# Nanobody design against the FGD3 PH domain

Target sequence: PSLLCGPLRLSESGETWSEVWAAIPMSDPQVLHLQGGSQDGWLPRTIPLPSCKLSVPDPEERLDSGHVWKLQWAKQSWYLSASSAELQQRWLETLSTAAR

Starting nanobody: AVQLQASGGGFVQPGGSLRLSCAASGFTFSLYAMGWFRQAPGKEREFVSAIRPFSGTTYYADSVKGRFTISRDNSKNTVYLQMNSLRAEDTATYYCARFKYLFDDDNLREEEVSVWGQGTQVTVSS

Structure prediction before any mutation:
């Protein structure tokens, strides 16, 4: 059981995107689990949300996928993209609450 | 283009009130923390107030707590600052700001601002 889960697109560069399954488990809602392949060959499987920074790129950045946000953890950054504006908002609201 | 347009400044006597407005365009307003900074002549720009997206949690500098109230209206893409019990030391140019990060409570500093509005002058004098 998950507080929120579903398909997202993930990119380290904003140019090359992979499909991933993302989940915030109800049993440990301060983590984000990511499953699936990455074109870079390295994909973190569990990200501790209280250690992250969350931001939204401006529309002028012209990323190759829409409804995007940026997740920063340690020295790494990822772009995540939802399939709709409604899902983007739901993910951002859930992530921002968990990251507190 | 991302823009913030502040308005509502003016001249007021001590103890008076003003309400500042900041209209935002060019981005999805509801997703961002917004705030106000101010700068008096010869001084560094300082934090005044901020309001988070989603929860609407508000933050205030100690110098304005109890006198200023920040609010937002997502349907109008606007953030407000209600300034009551104004003092001479509140005289400054007030700047609307959009922050980079959605939830960083302890880093509501000038360095965390991604977009600045043009200032609006507030002058409090007898």
């Amino acid at each position: 059981p998950s507080l929120l889960c579903g398909p997202l697109r993930l990119s380290e560069s904003g140019e090359t995107w992979s499909e991933v399954w993302a989940a915030i488990p109800m049993s440990d809602p301060q983590v984000l689990h990511l499953q699936g392949g990455s074109q870079d060959g390295w994909l973190p499987r569990t990200i501790p949300l209280p250690s992250c920074k969350l931001s939204v790129p401006d529309p002028e950045e012209r990323l190759d996928s829409g409804h995007v946000w940026k997740l920063q953890w340690a020295k790494q950054s990822w772009y995540l993209s939802a399939s709709s504006a409604e899902l983007q908002q739901r993910w951002l609201e859930t992530l921002s609450t968990a990251a507190r | 283009a991302v823009q913030l347009q502040a308005s509502g400044g003016g001249f007021v006597q001590p103890g008076g009130s003003l309400r500042l407005s900041c209209a935002a365009s060019g981005f999805t307003f509801s997703l961002y923390a917004m705030g106000w900074f101010r700068q008096a002549p010869g001084k560094e720009r300082e934090f005044v107030s901020a309001i988070r997206p989603f929860s609407g949690t508000t933050y205030y500098a100690d110098s304005v707590k109890g006198r200023f109230t920040i609010s937002r209206d997502n349907s109008k893409n606007t953030v407000y600052l209600q300034m009551n019990s104004l003092r001479a030391e509140d005289t400054a140019t007030y700047y609307c700001a959009r922050f980079k990060y959605l939830f960083d409570d302890d880093n509501l500093r000038e360095e965390e601002v991604s977009v600045w509005g043009q200032g609006t002058q507030v002058t409090v004098s007898s």

The target is the PH domain of FYVE, RhoGEF and PH domain-containing protein 3 (FGD3) from Pongo abelii. The site spans strand residues Lys53, Leu54 and Ser55, the flanking loop residues Cys52, Val56 and Asp58, and a helix carrying Gln89, Leu92, Glu93, Ser96 and Ala99, followed by Arg100.

At the start, the nanobody's CDR3 lies against the strand, CDR1 covers target Val56 and Leu92, and CDR2 meets the helix. Numbering is sequential along each chain, not an antibody scheme. All structures and effects on binding here are a prediction model's plausible guesses, not measurements.

## Round 1: p.Arg52Asp + p.Leu102Tyr

Putting Asp at binder position 52 and Tyr at 102 is predicted to diminish binding sharply. In the starting design, CDR2 Arg52 sits near the like charge of target Arg100. CDR3 Leu102 makes a backbone hydrogen bond with target Leu54 and nestles against Leu54, Ser55 and Leu92. The variant cannot be placed reliably. The charge reversal looks sensible and the tyrosine may be too bulky, but their effects cannot be separated.

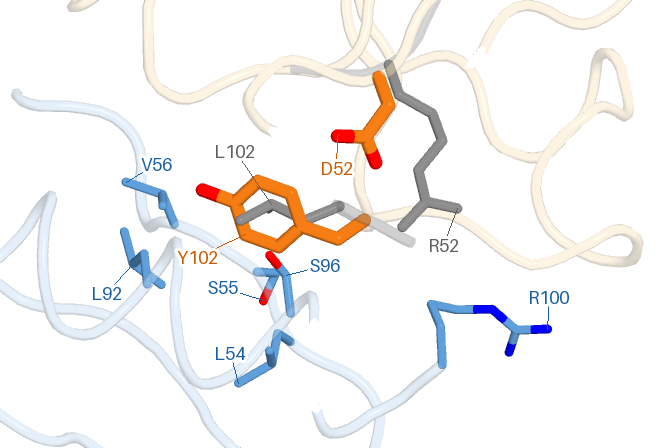
Swaps p.Arg52Asp + p.Leu102Tyr, with old side chains gray, new ones orange and target residues, including Leu54, Leu92 and Arg100, blue. Each close-up shows one of several predicted models, with close polar atoms joined by dashes; the discussion ignores those that don't recur across predictions.

## Round 2: p.Tyr32Val + p.Phe54Tyr

With Val32 in CDR1 and Tyr54 in CDR2, the design ranks lower. Binder Tyr32 rests on target Val56 and hydrogen-bonds to its backbone, whereas the short, nonpolar valine only grazes it. Binder Tyr54 keeps the phenylalanine's contacts with target Leu92 and Glu93 and adds Ser96. The lost hydrogen bond is a plausible cost, though either swap may contribute.

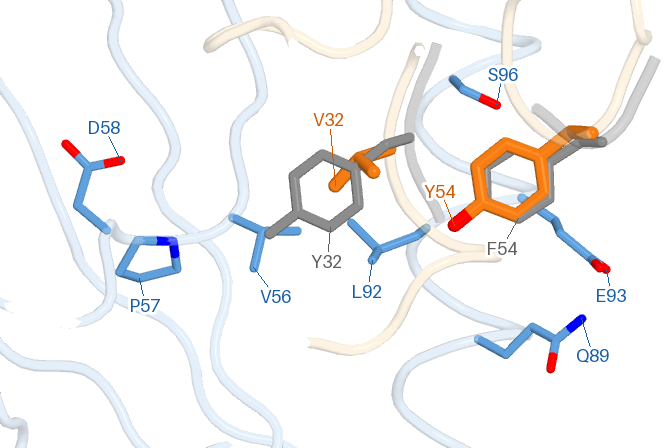
Swaps p.Tyr32Val + p.Phe54Tyr with target Val56, Leu92, Glu93 and Ser96.

## Round 3: p.Tyr101Phe

Changing CDR3 Tyr101 to Phe makes the modelled interaction much weaker. The tyrosine lies across target Lys53 and Ser55, and without its hydroxyl the nanobody has no dependable pose. These packing contacts do not explain so large a loss.

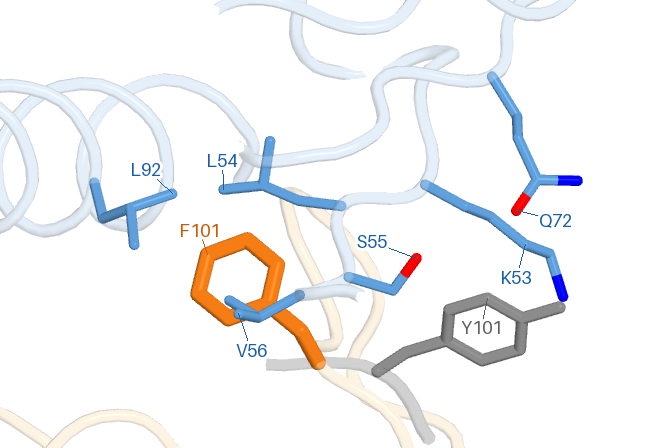
Swap p.Tyr101Phe, laid onto the baseline's pose, beside target Lys53, Ser55 and Gln72.

## Round 4: p.Asp105Glu

Replacing CDR3 Asp105 with Glu leaves predicted binding essentially unchanged. Neither residue holds a lasting contact with the target, so a longer side chain of the same charge probably matters little. The starting design remains the baseline.

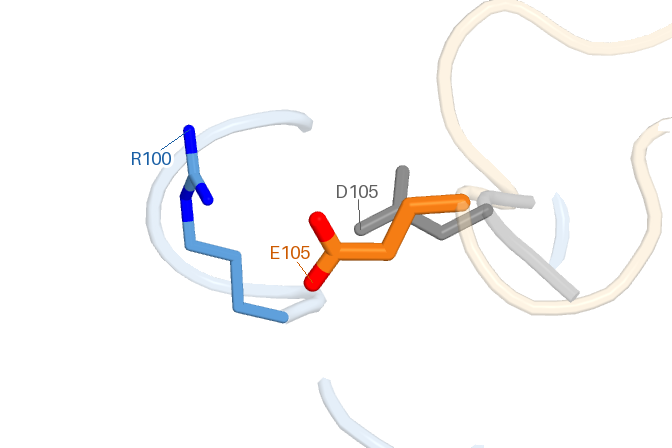
Swap p.Asp105Glu shown with target Arg100.

## Round 5: p.Phe54Tyr

On its own, Tyr at binder position 54 brings a large predicted loss. The original phenylalanine leans on target Leu92 and Glu93, while the variant finds no convincing placement. A hydroxyl may be awkward against this helix, yet the same swap does less harm alongside p.Tyr32Val in round 2, a difference the contacts leave unexplained.

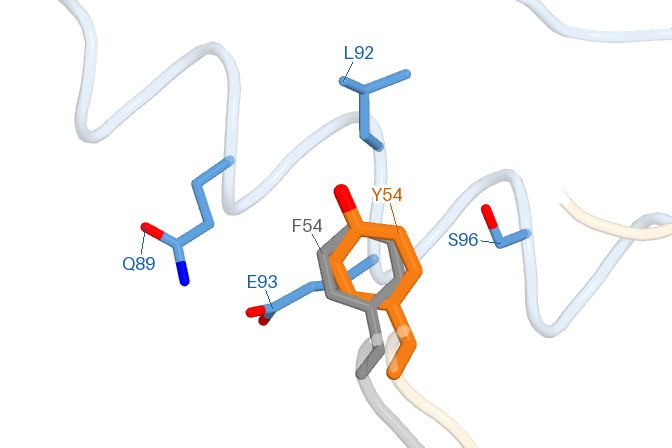
Swap p.Phe54Tyr with target Gln89, Leu92, Glu93 and Ser96.

## Round 6: p.Leu102His

Histidine in place of binder Leu102 ranks far lower. The leucine's fit against target Leu54, Ser55 and Leu92 gives way to an uncertain pose. This largely hydrophobic spot between strand and helix probably suits an aliphatic side chain better than a polar ring, which also fits round 1.

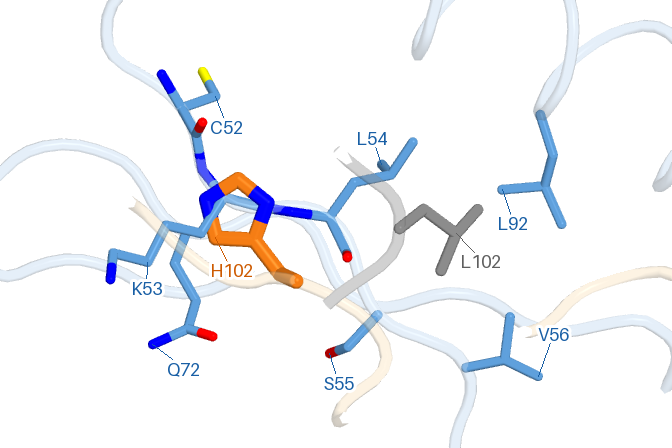
Swap p.Leu102His, laid onto the baseline's pose, among target Leu54, Ser55 and Leu92.

## Round 7: p.Gly26Asn + p.Tyr101Val

Binder Asn26 and Val101 together are predicted to diminish binding greatly. CDR1 Gly26 only brushes target Pro59, while CDR3 Tyr101 covers target Lys53 and Ser55. No trustworthy pose emerges for the variant. Valine may cover the strand poorly, and replacing glycine may strain CDR1, but neither is tested alone.

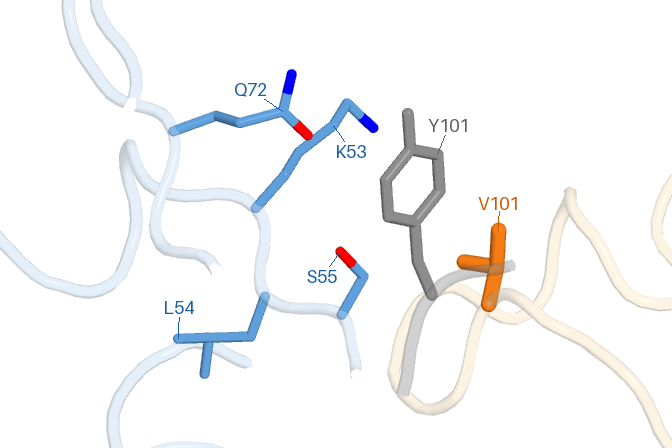
Swap p.Tyr101Val with target Lys53, Leu54, Ser55 and Gln72.

## Round 8: p.Tyr101Trp + p.Phe103Ile

With Trp101 and Ile103 in CDR3, the modelled interaction gets far weaker. In the baseline, binder Tyr101 lies on the strand, and Phe103 reaches from target Cys52, Lys53 and Leu54 to Ser96 and Ala99. The variant's position is unresolved. A larger ring and a branched side chain on either side of binder Leu102 may disturb how the loop sits.

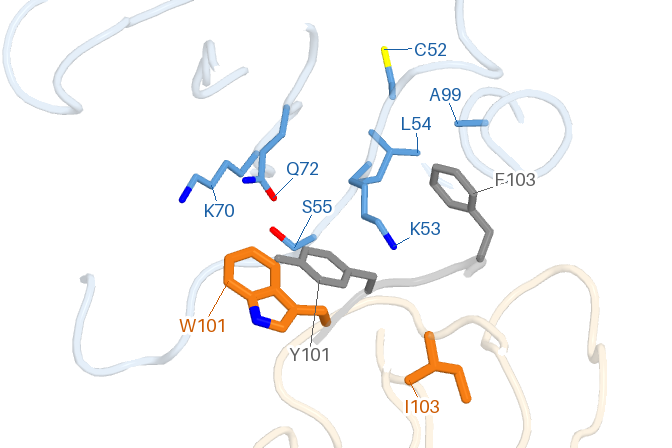
Swaps p.Tyr101Trp + p.Phe103Ile with target Cys52, Lys53, Ser55 and Ala99.

## Round 9: p.Leu31Ile + p.Tyr101Val

Pairing binder Ile31 with Val101 gives a predicted loss. Residue 31 keeps target Leu92 but trades Val56 for Gln89, and binder Val101 hardly reaches the strand. Binder Ser30 gains a hydrogen bond to target Gln89, while binder Tyr32 loses its bond to target Val56. CDR1 seems to shift toward the helix as the hold on the strand loosens.

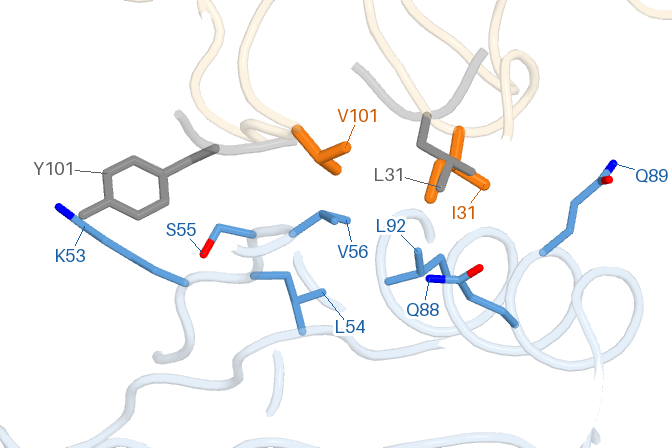
Swaps p.Leu31Ile + p.Tyr101Val with target Ser55, Val56, Gln89 and Leu92.

## Round 10: p.Tyr101Phe + p.Phe103Asn

Combining Phe101 and Asn103 in CDR3 is predicted to boost binding, and both enter the baseline. Phe101 keeps the ring contact with target Lys53 and Ser55. Asn103 retains most of the old packing and adds hydrogen bonds to the backbone of target Cys52, Leu54 and Ala99.

An amide can satisfy exposed backbone groups that a phenyl ring merely covers. Since p.Tyr101Phe alone ranks far lower in round 3, the asparagine probably drives the gain, although it may depend on its partner.

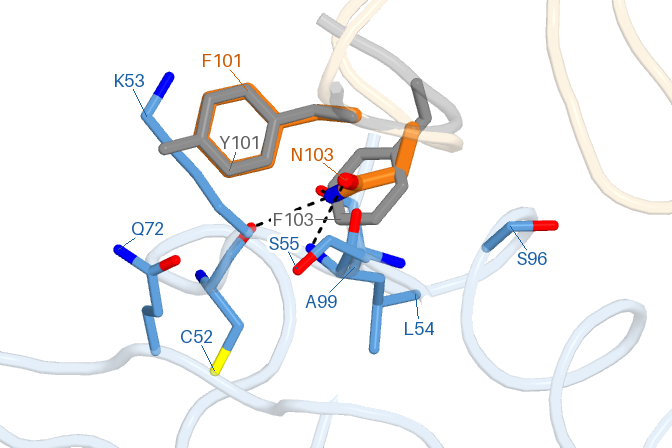
Swaps p.Tyr101Phe + p.Phe103Asn with target Cys52, Lys53, Leu54, Ser55 and Ala99.

## Round 11: p.Asn107Ser

Shortening CDR3 Asn107 to Ser ranks higher, and the swap is carried forward. The asparagine skims target Lys53, and the serine has no stable target contact. Elsewhere, binder Phe101 picks up target Gln72, while binder Leu102 loses touch with target Leu92. The benefit may be indirect, through a resettling of the loop.

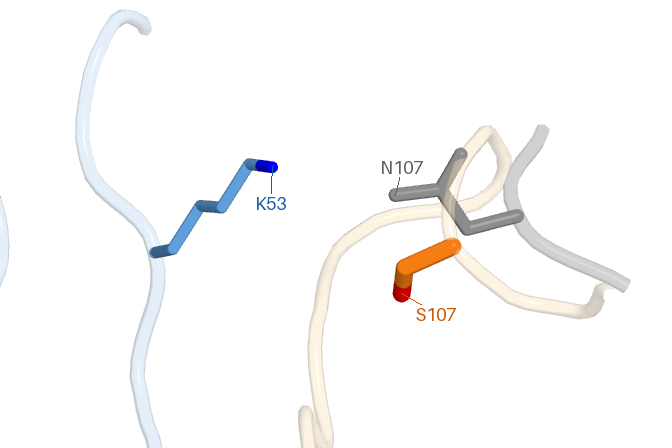
Swap p.Asn107Ser shown with target Lys53.

## Round 12: p.Ala33Arg + p.Asp104Gly

Arg33 in CDR1 plus Gly104 in CDR3 yields a predicted gain, making this the new baseline. Position 33 has no persistent target contact before or after. Position 104 gives up a salt bridge with target Lys53 for a backbone-to-backbone hydrogen bond with target Arg100.

Binder Arg52 now also bonds to that arginine's backbone, and binder Ser107 to target Lys53, although binder Asn103 leaves target Ser96. Glycine's flexibility may let the loop approach the end of the helix, but a contribution from Arg33 cannot be excluded.

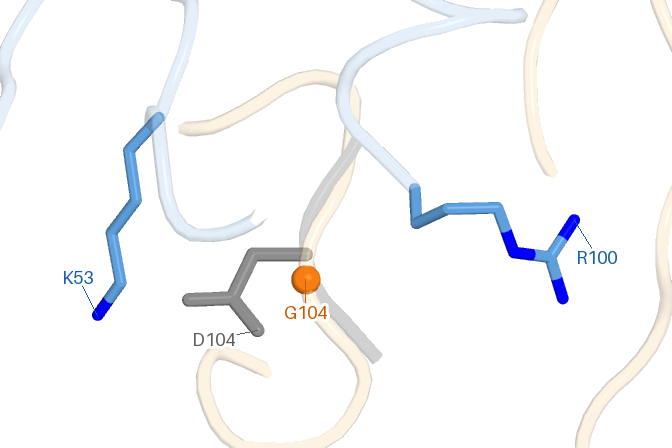
Swap p.Asp104Gly with target Lys53 and Arg100.

## Round 13: p.Phe54Lys + p.Leu102Trp

Introducing binder Lys54 and Trp102 makes the modelled interaction much weaker. In this baseline, binder Phe54 covers target Gln89, Leu92 and Glu93, and binder Leu102 again reaches target Leu92. The variant has no reliable binding geometry. Lysine could in principle pair with target Glu93, but it sacrifices an aromatic surface, and tryptophan may crowd the strand.

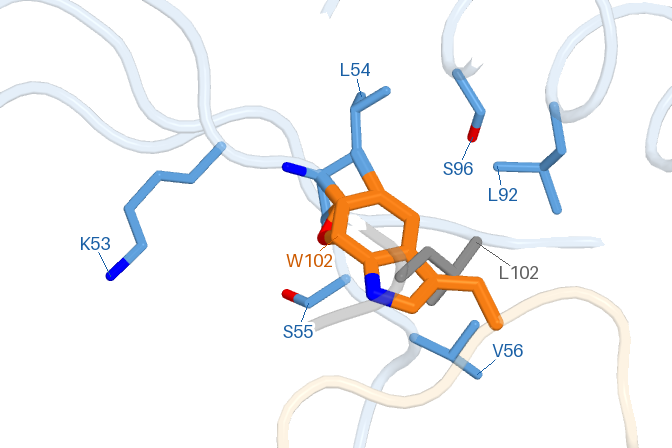
Swap p.Leu102Trp with target Leu54, Ser55, Leu92 and Ser96.

## Round 14: p.Ser30Asn + p.Leu31Val

The design with Asn30 and Val31 in CDR1 ranks lower. Asn30 turns the serine's faint contact with target Gln89 into a hydrogen bond. Val31 touches target Val56 and Leu92, where the leucine touches Gln89 and Leu92. As with isoleucine in round 9, branching near the backbone may fit less well, though neither round isolates position 31.

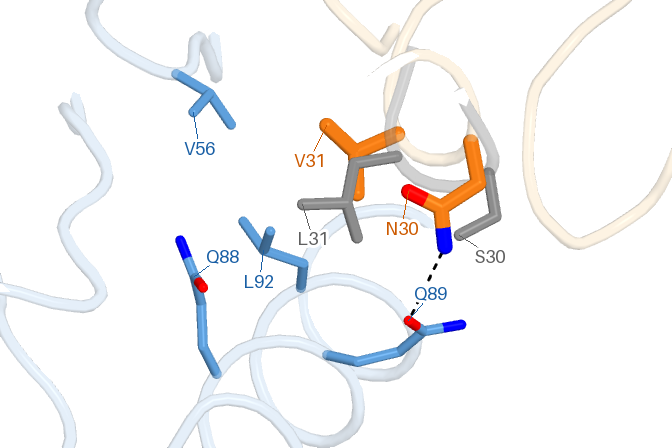
Swaps p.Ser30Asn + p.Leu31Val with target Val56, Gln88, Gln89 and Leu92.

## Round 15: p.Phe101Tyr + p.Asn103Asp

Restoring binder Tyr101 while changing Asn103 to Asp is predicted to diminish binding. The tyrosine stays on target Lys53 and Ser55 but misses Gln72. The aspartate loses the asparagine's hydrogen bonds to the backbone of target Cys52 and Leu54, and binder Arg52 lets go of target Arg100. Unlike an amide, a carboxylate cannot donate hydrogen bonds to backbone carbonyls, which may account for the loss.

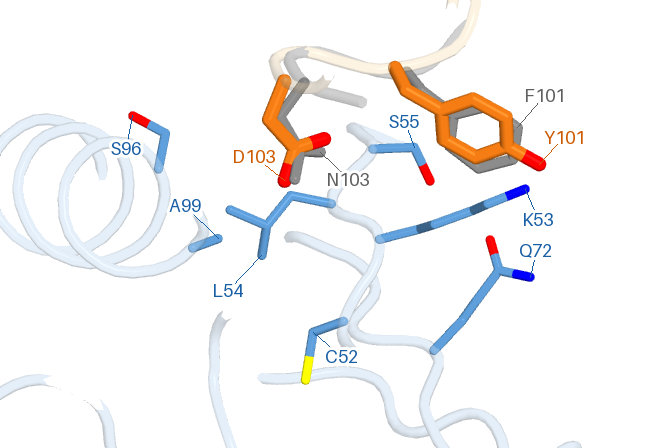
Swaps p.Phe101Tyr + p.Asn103Asp with target Cys52, Lys53, Leu54 and Gln72.

## Round 16: p.Leu102Ser + p.Ser107Glu

Ser102 with Glu107 in CDR3 produces a large predicted loss. In the baseline, binder Leu102 sits against target Leu54, Ser55 and Leu92, and binder Ser107 bonds to target Lys53. The variant settles into no clear pose. Glutamate might attract that lysine, but serine probably leaves the leucine's hydrophobic spot unfilled.

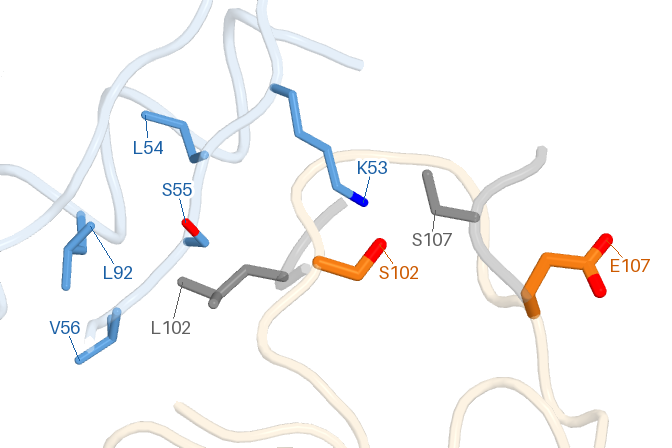
Swaps p.Leu102Ser + p.Ser107Glu with target Lys53, Leu54 and Leu92.

## Final design: p.Ala33Arg + p.Tyr101Phe + p.Phe103Asn + p.Asp104Gly + p.Asn107Ser

The best design carries the swaps from rounds 10, 11 and 12. It ranks far higher than the start, and its interface is predicted with confidence.

Final nanobody: AVQLQASGGGFVQPGGSLRLSCAASGFTFSLYRMGWFRQAPGKEREFVSAIRPFSGTTYYADSVKGRFTISRDNSKNTVYLQMNSLRAEDTATYYCARFKFLNGDDSLREEEVSVWGQGTQVTVSS

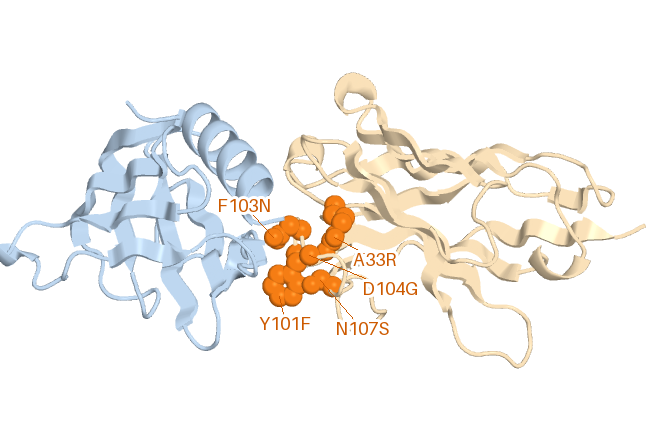
The whole final complex, with the target pale blue, the binder pale orange and side chains that differ from the start as orange spheres.

## What this target wants from a binder

The predictions favor a CDR3 that engages the target's backbone. Binder Leu102 pairs with target Leu54 and fills the space toward Leu92. Beside it, they favor a ring at 101 over target Lys53, Ser55 and Gln72, together with a neutral amide at 103 for the backbone of target Cys52 and Leu54. Small residues at 104 and 107 accompany bonds to target Arg100 and Lys53.

Around this core, hydrophobic binder Leu31 and Phe54 cover the helix at target Leu92, and binder Tyr32 rests on target Val56. Salt bridges join binder Arg98 to target Asp58 and binder Asp106 to target Lys53, though no swap tests them.

The predictions argue most consistently against replacing binder Leu102: every design that does so ranks far lower, although only histidine is tried alone. They also disfavor designs with Tyr or Lys at binder position 54, Ile or Val at 31, Val or Trp at 101, or Asp at 103, mostly on evidence from paired swaps. Combinations need judging as a whole, since Phe101 is a large predicted loss alone but part of a gain with Asn103.